Substitutions in a minibinder against the Prp protease

The surface covered by this 90-residue minibinder was a largely nonpolar helix face, with neighbouring strands and loops and a scattering of aspartates, on the ribosomal processing cysteine protease Prp from Mollicutes.

Target sequence: MIKIVIKYNDKNIEQFNISGHANAGPYGQDLVCAAITGIVSGALNALDINYRDKVRLEVLDNEVIIQALDLNDKHLQTMLNMLKIQIHTITTQYPKNTQFKEVS

Starting binder: SRRERDRRLLNFMKRVPRWMFSSFVANHADSIDPASMKELKAAFAEFQKGGAKEAREVIKLLRRIAPDSAEAKVLIAGLNYFISSYERAQ

Predicted structure:
């Protein structure tokens, strides 16, 4: 199961925690993992390139943590909201393999 | 120093493919034979210490060992993005 937890500070995204594995089964059933790793890897690259000093990126073997250090940067918040919607697009379609949770 | 700063940047640029590879290994542990998985892991370890040449070896092995894996194809895209960024910085 892939677990996504999005933590808010008031109306702003403060943090993503992405952990686990989809266990999508053998051959051609790894589409959920492929979609999530594609979305998240692209976002990590974009954040590292464009917002390095405004984010903390912890990329571990089984967990990715994306933390906003400047909650008042509107362009960063727009990018983080895009990431949320891209992930949610996938998790809505594949509820058996994913858990999507938003907390305050 | 400039060399230390460049090494720190390259280390981050390898963390994303490392996370993607860890996911791939976890999801394919039962579908890829142990010898092929050992070969992939060894090549990936060389990539973590090296650059574009080593990344290309991982890509070659992924295409041979897991040609039908959607996750492998996404990892290959990530490695190709690393290669382009690495060679641009040289």
């Amino acid at each position: 199961m892939i677990k996504i937890v999005i933590k808010y500070n008031d109306k702003n995204i403060e943090q993503f925690n992405i952990s686990g594995h989809a266990n999508a089964g053998p051959y051609g059933q790894d589409l959920v993992c492929a979609a999530i790793t594609g979305i998240v890897s692209g976002a990590l690259n974009a954040l590292d390139i464009n917002y390095r000093d405004k984010v903390r990126l912890e990329v571990l073997d089984n967990e990715v943590i994306i933390q906003a250090l400047d909650l008042n940067d509107k362009h960063l918040q727009t990018m983080l909201n895009m990431l949320k919607i891209q992930i949610h697009t996938i998790t809505t379609q594949y509820p058996k393999n994913t858990q999507f949770k938003e907390v305050s | 120093s400039r060399r230390e700063r460049d090494r720190r940047l390259l280390n981050f640029m390898k963390r994303v493919p490392r996370w993607m590879f860890s996911s791939f290994v976890a999801n394919h542990a039962d579908s890829i034979d142990p010898a092929s998985m050992k070969e992939l892991k060894a090549a990936f370890a060389e990539f973590q210490k090296g650059g574009a040449k080593e990344a290309r070896e991982v890509i070659k092995l992924l295409r041979r060992i897991a040609p039908d894996s959607a996750e492998a194809k996404v990892l290959i895209a990530g490695l190709n993005y690393f290669i382009s960024s690495y060679e641009r910085a040289q």

Initially, binder helix 1 laid Phe12, Val16, Trp19 and Met20 against the target's helix and strands, while helix 4 ran from target Asp30 to Asn45. Every structure and effect described here was computed, not measured. Each mutant was made from, and compared with, the best design so far (the incumbent), and substitutions always refer to the binder.

1. Met20→Leu/His28→Asn ranked far worse than the starting design. Met20 had rested on target Thr37 and Ser41, while His28 only grazed target Asp30. The mutant could not be placed reliably on the target. Branched leucine may fit less easily than flexible methionine, but the pair did not separate the two effects.

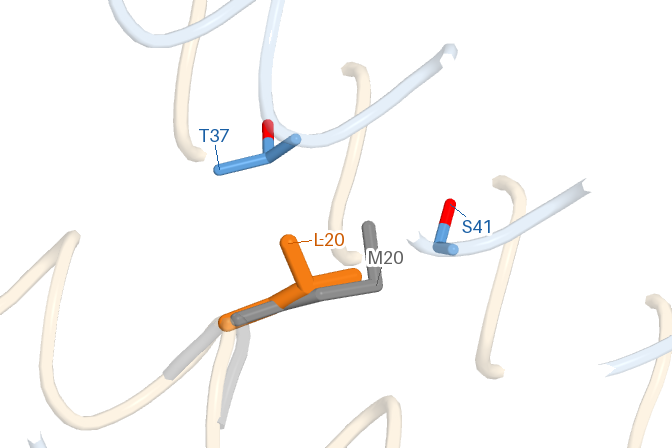
Met20→Leu overlaid on the earlier pose, with the old side chain gray, the new one orange, and target Thr37 and Ser41 blue. Dashes in these pictures mark polar contacts in a single prediction; the discussion ignores those that don't recur across predictions.

2. Phe12→Trp/Trp19→Met was predicted to diminish binding sharply. Phe12 had lain against target Asp48, Leu57 and Val59, and Trp19 against target Thr37, Val40, Val59 and Val64. No dependable complex emerged. Enlarging one aromatic side chain and removing the other could each have spoiled the fit to this mostly hydrophobic patch.

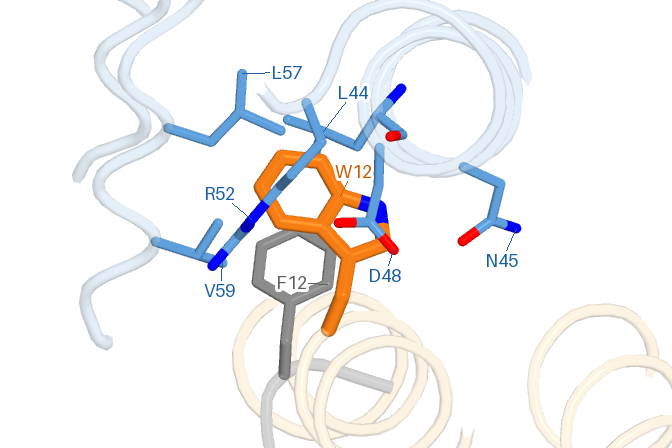
Phe12→Trp overlaid on the earlier pose, near target Leu44, Asp48, Leu57 and Val59.

3. Met20→Ser/Ala70→Ile was expected to hurt badly. The binding mode became uncertain. Serine is probably too short to cover target Thr37 and Ser41 as methionine had, and isoleucine might crowd the spot where Ala70's backbone hydrogen-bonded to target Asp30. Either could have been responsible.

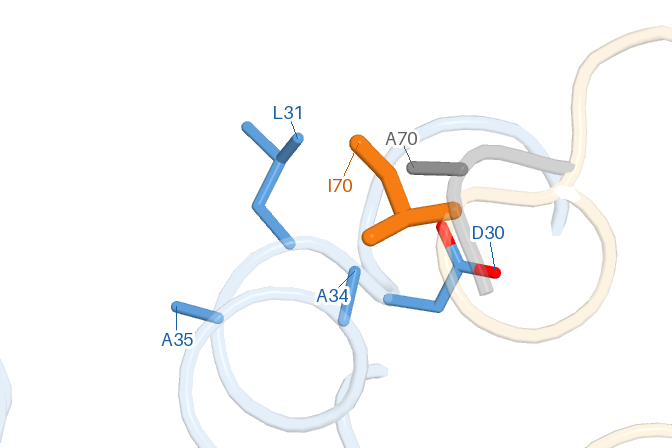
Ala70→Ile overlaid on the earlier pose, beside target Asp30, Leu31, Ala34 and Ala35.

4. His28→Asn, on its own, ranked far worse. The histidine had merely brushed target Asp30, yet the mutant had no convincing placement, a result the contacts did not explain. Since this substitution was enough for a large drop, the first mutant could not be taken as evidence against leucine at binder position 20.

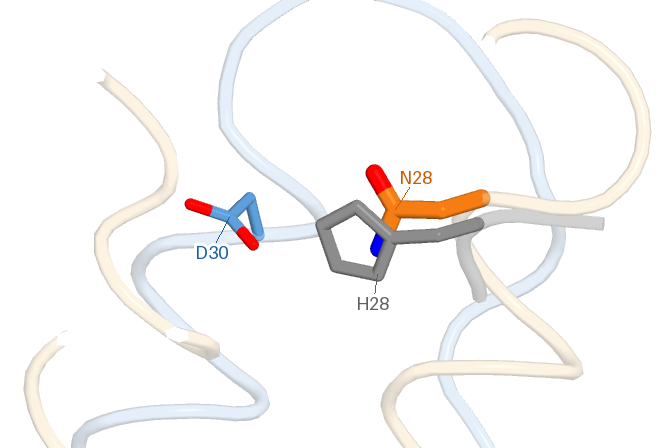
His28→Asn beside target Asp30.

5. With Phe12→Val/Ser22→Asn, the design ranked worse. Phe12 had reached from target Asp48 to Leu57 and Val59, and Ser22 had sat against target Asp61. Valine may be too small to span the phenylalanine's site, but the modelled complex was too uncertain to show this, and the asparagine could have contributed.

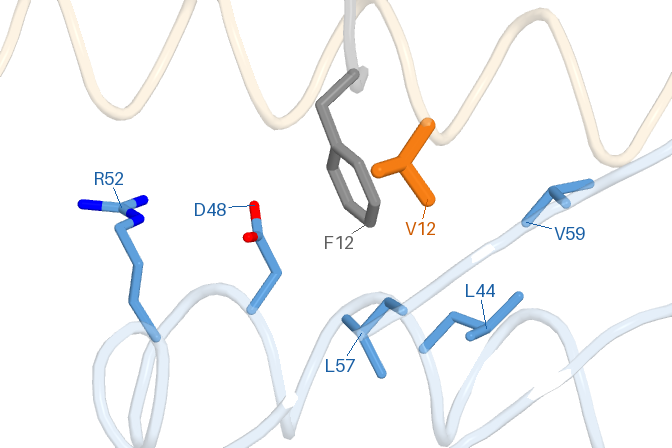
Phe12→Val among target Leu44, Asp48, Arg52, Leu57 and Val59.

6. Ser23→Asn/Glu71→Ile was predicted to boost binding greatly, and both substitutions were carried forward. Ser23 had scarcely reached target His21 and Thr37, whereas the longer Asn23 hydrogen-bonded to both. Glu71 had lain against target Asp30, with a backbone hydrogen bond to it, while Ile71 settled on target Cys33 and Ala34. Binder Ser22 also gained a hydrogen bond to the backbone of target Asp61. An amide able to donate and accept hydrogen bonds plausibly helped, as might replacing a carboxylate near another carboxylate with a nonpolar group, though their shares were unresolved.

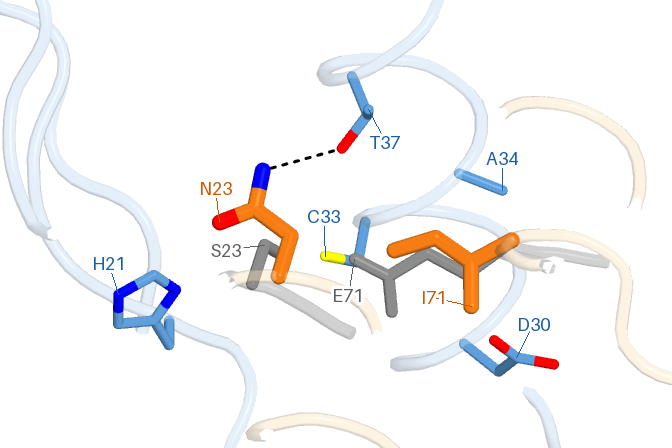
Ser23→Asn and Glu71→Ile with target His21, Asp30, Cys33, Ala34 and Thr37.

7. Trp19→Phe ranked far worse than the new incumbent. The indole had covered target Thr37, Val40, Val59 and Val64, and with phenylalanine no trustworthy arrangement was found. As the only substitution, it suggested that an aromatic ring was not enough, and that tryptophan's size and shape mattered for bridging the target's helix and strands.

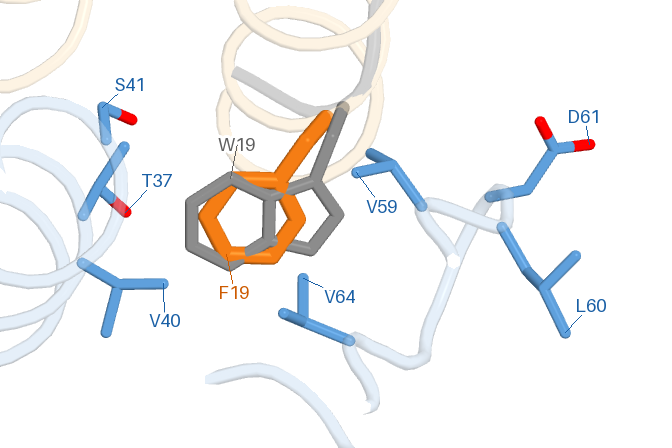
Trp19→Phe among target Thr37, Val40, Val59 and Val64.

8. Arg15→Val/Asn23→Phe was expected to hurt severely. Arg15 had leaned on target Val59, and Asn23 had hydrogen-bonded to target His21 and Thr37. The mutant's position on the target was unresolved. A phenyl ring cannot make those bonds and may be too bulky there, although the shorter valine could also have cost some packing.

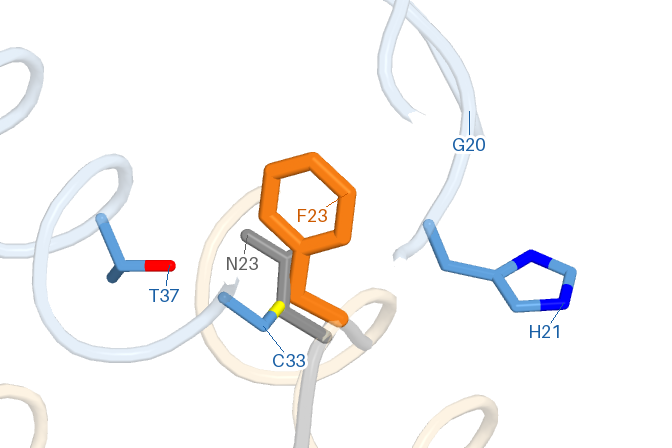
Asn23→Phe near target Gly20, His21, Cys33 and Thr37.

9. For Arg15→Ala/Arg18→Val, predicted binding diminished greatly. Ala15 hardly reached target Val59, on which the arginine had rested. Arg18 had formed a salt bridge with target Asp61, which Val18 only skimmed. Arginine offers both a long aliphatic stem and a charge, and losing either role may have mattered.

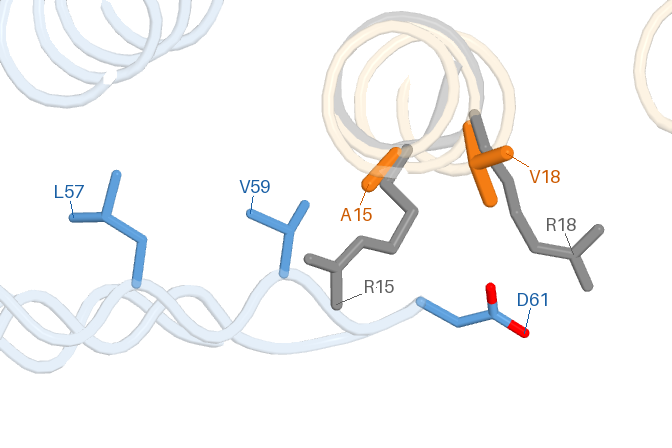
Arg15→Ala and Arg18→Val with target Leu57, Val59 and Asp61.

10. Asn27→Arg/Ile71→Lys ranked far worse. Asn27 had sat against target Asp30, and Ile71 on target Cys33 and Ala34. Arginine might seem a good partner for the aspartate, but no reliable complex was obtained. Its bulk, or lysine's charge on a nonpolar patch, could have outweighed any attraction.

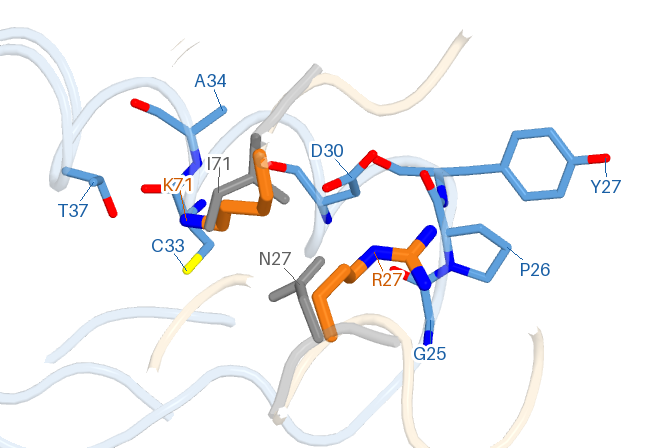
Asn27→Arg and Ile71→Lys overlaid on the earlier pose, near target Tyr27, Asp30, Cys33 and Ala34.

11. Ser22→Asn/Ala70→Tyr/Tyr81→Ser was predicted to diminish binding steeply. In the incumbent, Ser22 hydrogen-bonded to the backbone of target Asp61, Ala70 lightly touched target Asp30, Leu31 and Ala34, and Tyr81 lay on target Asn45. Crowding at the two small positions and lost packing at the third were all possible, but the mutant had no credible placement to inspect.

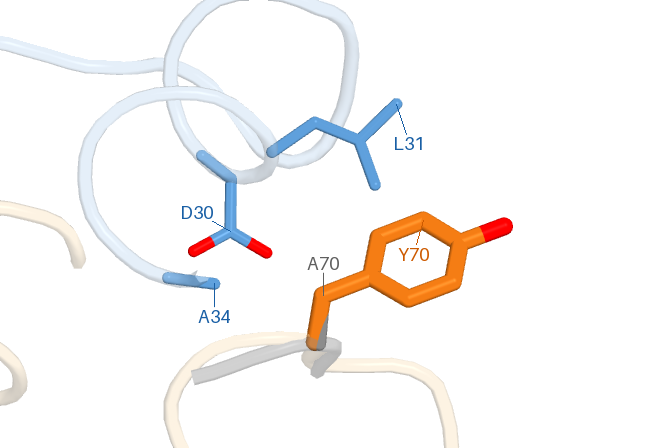
Ala70→Tyr beside target Asp30, Leu31 and Ala34.

12. Met20→Asn/Asn23→Ser was expected to hurt a great deal. Asn20 kept methionine's contact with target Thr37 and replaced its packing against target Ser41 with a hydrogen bond. Ser23, however, lost the hydrogen bonds to target His21 and Thr37. The reversion may explain the drop, but so may the cost of stripping water from an amide at position 20, which a new hydrogen bond does not always repay.

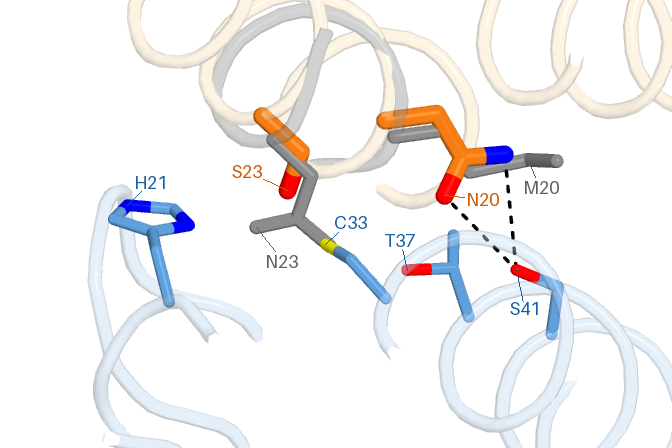
Met20→Asn and Asn23→Ser with target His21, Cys33, Thr37 and Ser41.

13. Leu9→Arg ranked better and joined the incumbent. Leu9 had rested against target Arg52, whereas Arg9 made only glancing contact with target Asp48. Attraction to that aspartate was conceivable, but no salt bridge appeared, so the contacts left the gain largely unexplained.

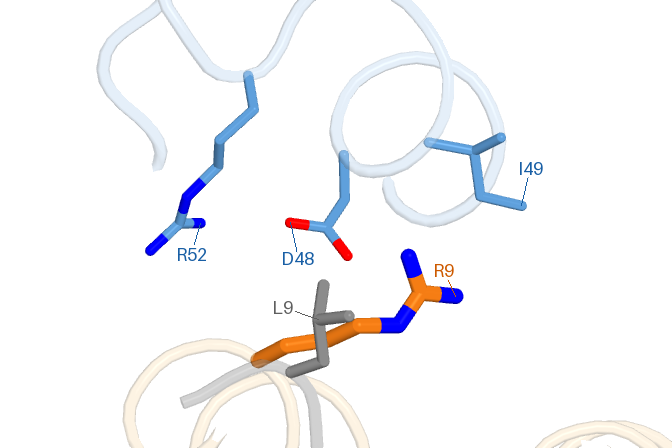
Leu9→Arg near target Asp48, Ile49 and Arg52.

14. Trp19→Met/Asp68→Leu/Val74→Ile ranked far worse. Met19 touched target Val40, Ser41 and Val59 but lacked tryptophan's packing against target Thr37 and Val64. Leu68 lost the aspartate's faint contact with target Gly28 and Gln29, and Ile74 kept target Ala34 but gave up Thr37. Binder Ser22 lost its hydrogen bond to target Asp61, and binder Tyr81 left target Asn45. Binder Arg9 gained a salt bridge to target Asp48, a hydrogen bond to Asn45 and packing against Ile49, yet these gains at the edge apparently could not offset the losses.

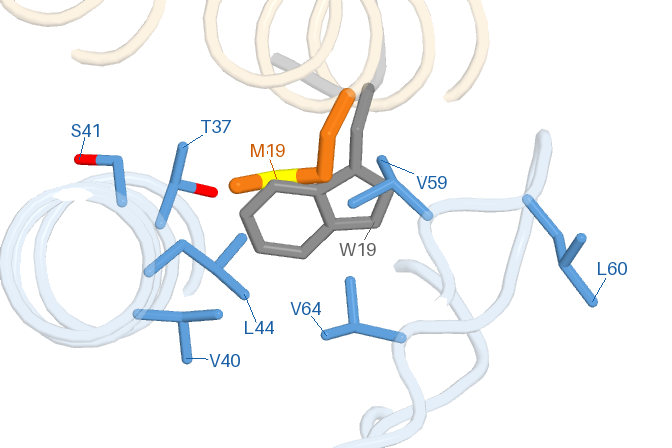
Trp19→Met among target Thr37, Val40, Ser41, Val59 and Val64.

15. Ser31→Lys/Ile71→Leu left predicted binding about the same, so the incumbent stayed. Ser31 had no lasting target contact, while Lys31 hydrogen-bonded to the backbone of target Gly25. Ile71 by now packed only against target Ala34, whereas Leu71 also reached target Cys33 and Thr37. Either the added contacts were worth little or the two substitutions offset each other.

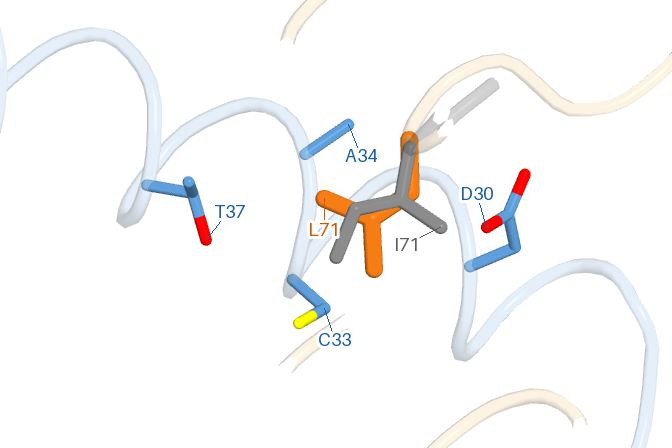
Ile71→Leu with target Asp30, Cys33, Ala34 and Thr37.

16. Arg9→Met/Ser85→Glu was expected to hurt. Like the arginine, Met9 only grazed target Asp48, though it also brushed target Ile49 and Arg52. Neither residue at binder position 85 made steady contact. Both substitutions lowered the binder's positive charge, which might be unhelpful near the target's aspartates, but the contacts gave no clear cause.

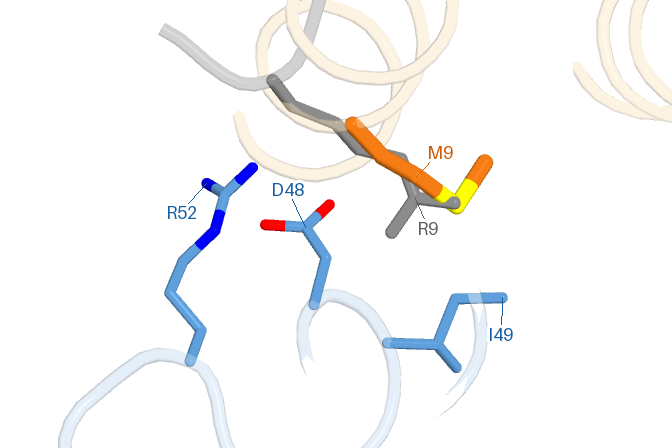
Arg9→Met near target Asp48, Ile49 and Arg52.

17. Arg15→Lys/Pro17→Ile/Ile71→Leu was predicted to boost binding greatly, and all three were kept. Lys15 touched target Val59 more lightly than arginine had, and position 17 had no steady target contact before or after. Leu71 again extended the packing from target Ala34 to Cys33 and Thr37. Binder Arg8 gained a salt bridge to target Asp48 and lay against target Arg52 despite their like charges, while binder Tyr81 left target Asn45. Proline lacks the backbone NH that helices use, so its removal may have steadied helix 1. Leu71 had appeared earlier without a net gain, hinting at a role for the other two substitutions, but none was tested alone.

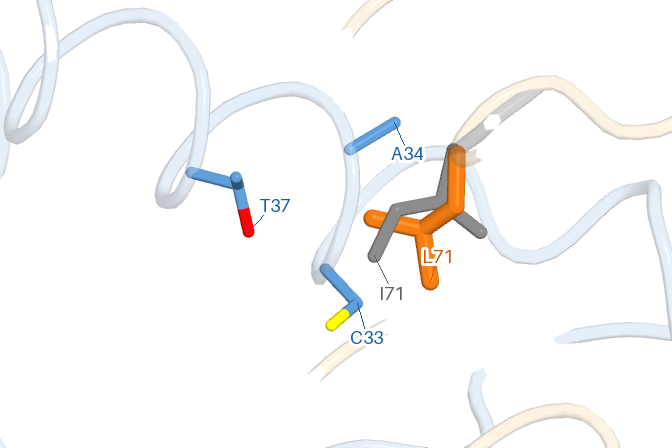
Ile71→Leu against target Cys33, Ala34 and Thr37.

That last mutant was the best overall and ranked far better than the start, with a confidently predicted interface. Its net substitutions were Leu9→Arg/Arg15→Lys/Pro17→Ile/Ser23→Asn/Glu71→Leu.

Final binder: SRRERDRRRLNFMKKVIRWMFSNFVANHADSIDPASMKELKAAFAEFQKGGAKEAREVIKLLRRIAPDSALAKVLIAGLNYFISSYERAQ

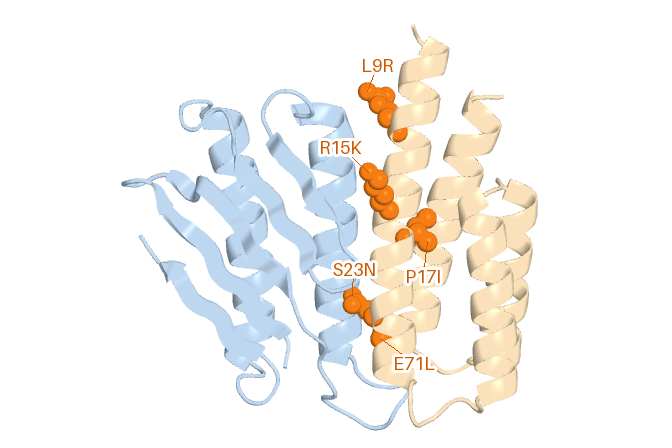
The final complex, with the target pale blue, the binder pale orange and the side chains that differ from the start as orange spheres.

Against this target, the predictions favored a hydrophobic stripe on binder helix 1: Phe12 over target Leu44, Leu57 and Val59, Val16 and Met20 along the target helix, and Trp19 across target Thr37, Val40, Val59 and Val64. Around it they favored polar side chains long enough to reach their partners, namely binder Asn23 to target His21 and Thr37, Asn27 to the backbone of target Ala22, Arg18 to target Asp61 and Arg8 to target Asp48. On binder helix 4, the preferred designs had leucine or isoleucine at 71 and valine at 74, covering the area around target Ala34. Arginine was favored over leucine at binder position 9, while Lys15 and Ile17 were supported only in combination.

The clearest things to avoid were Trp19→Phe and His28→Asn, each predicted to be very damaging alone. Less directly, the combined mutants argued against resizing binder Phe12, putting small polar residues at 20, using serine or phenylalanine at 23, shortening both 15 and 18, enlarging 22 or 70, and placing either charge at 71.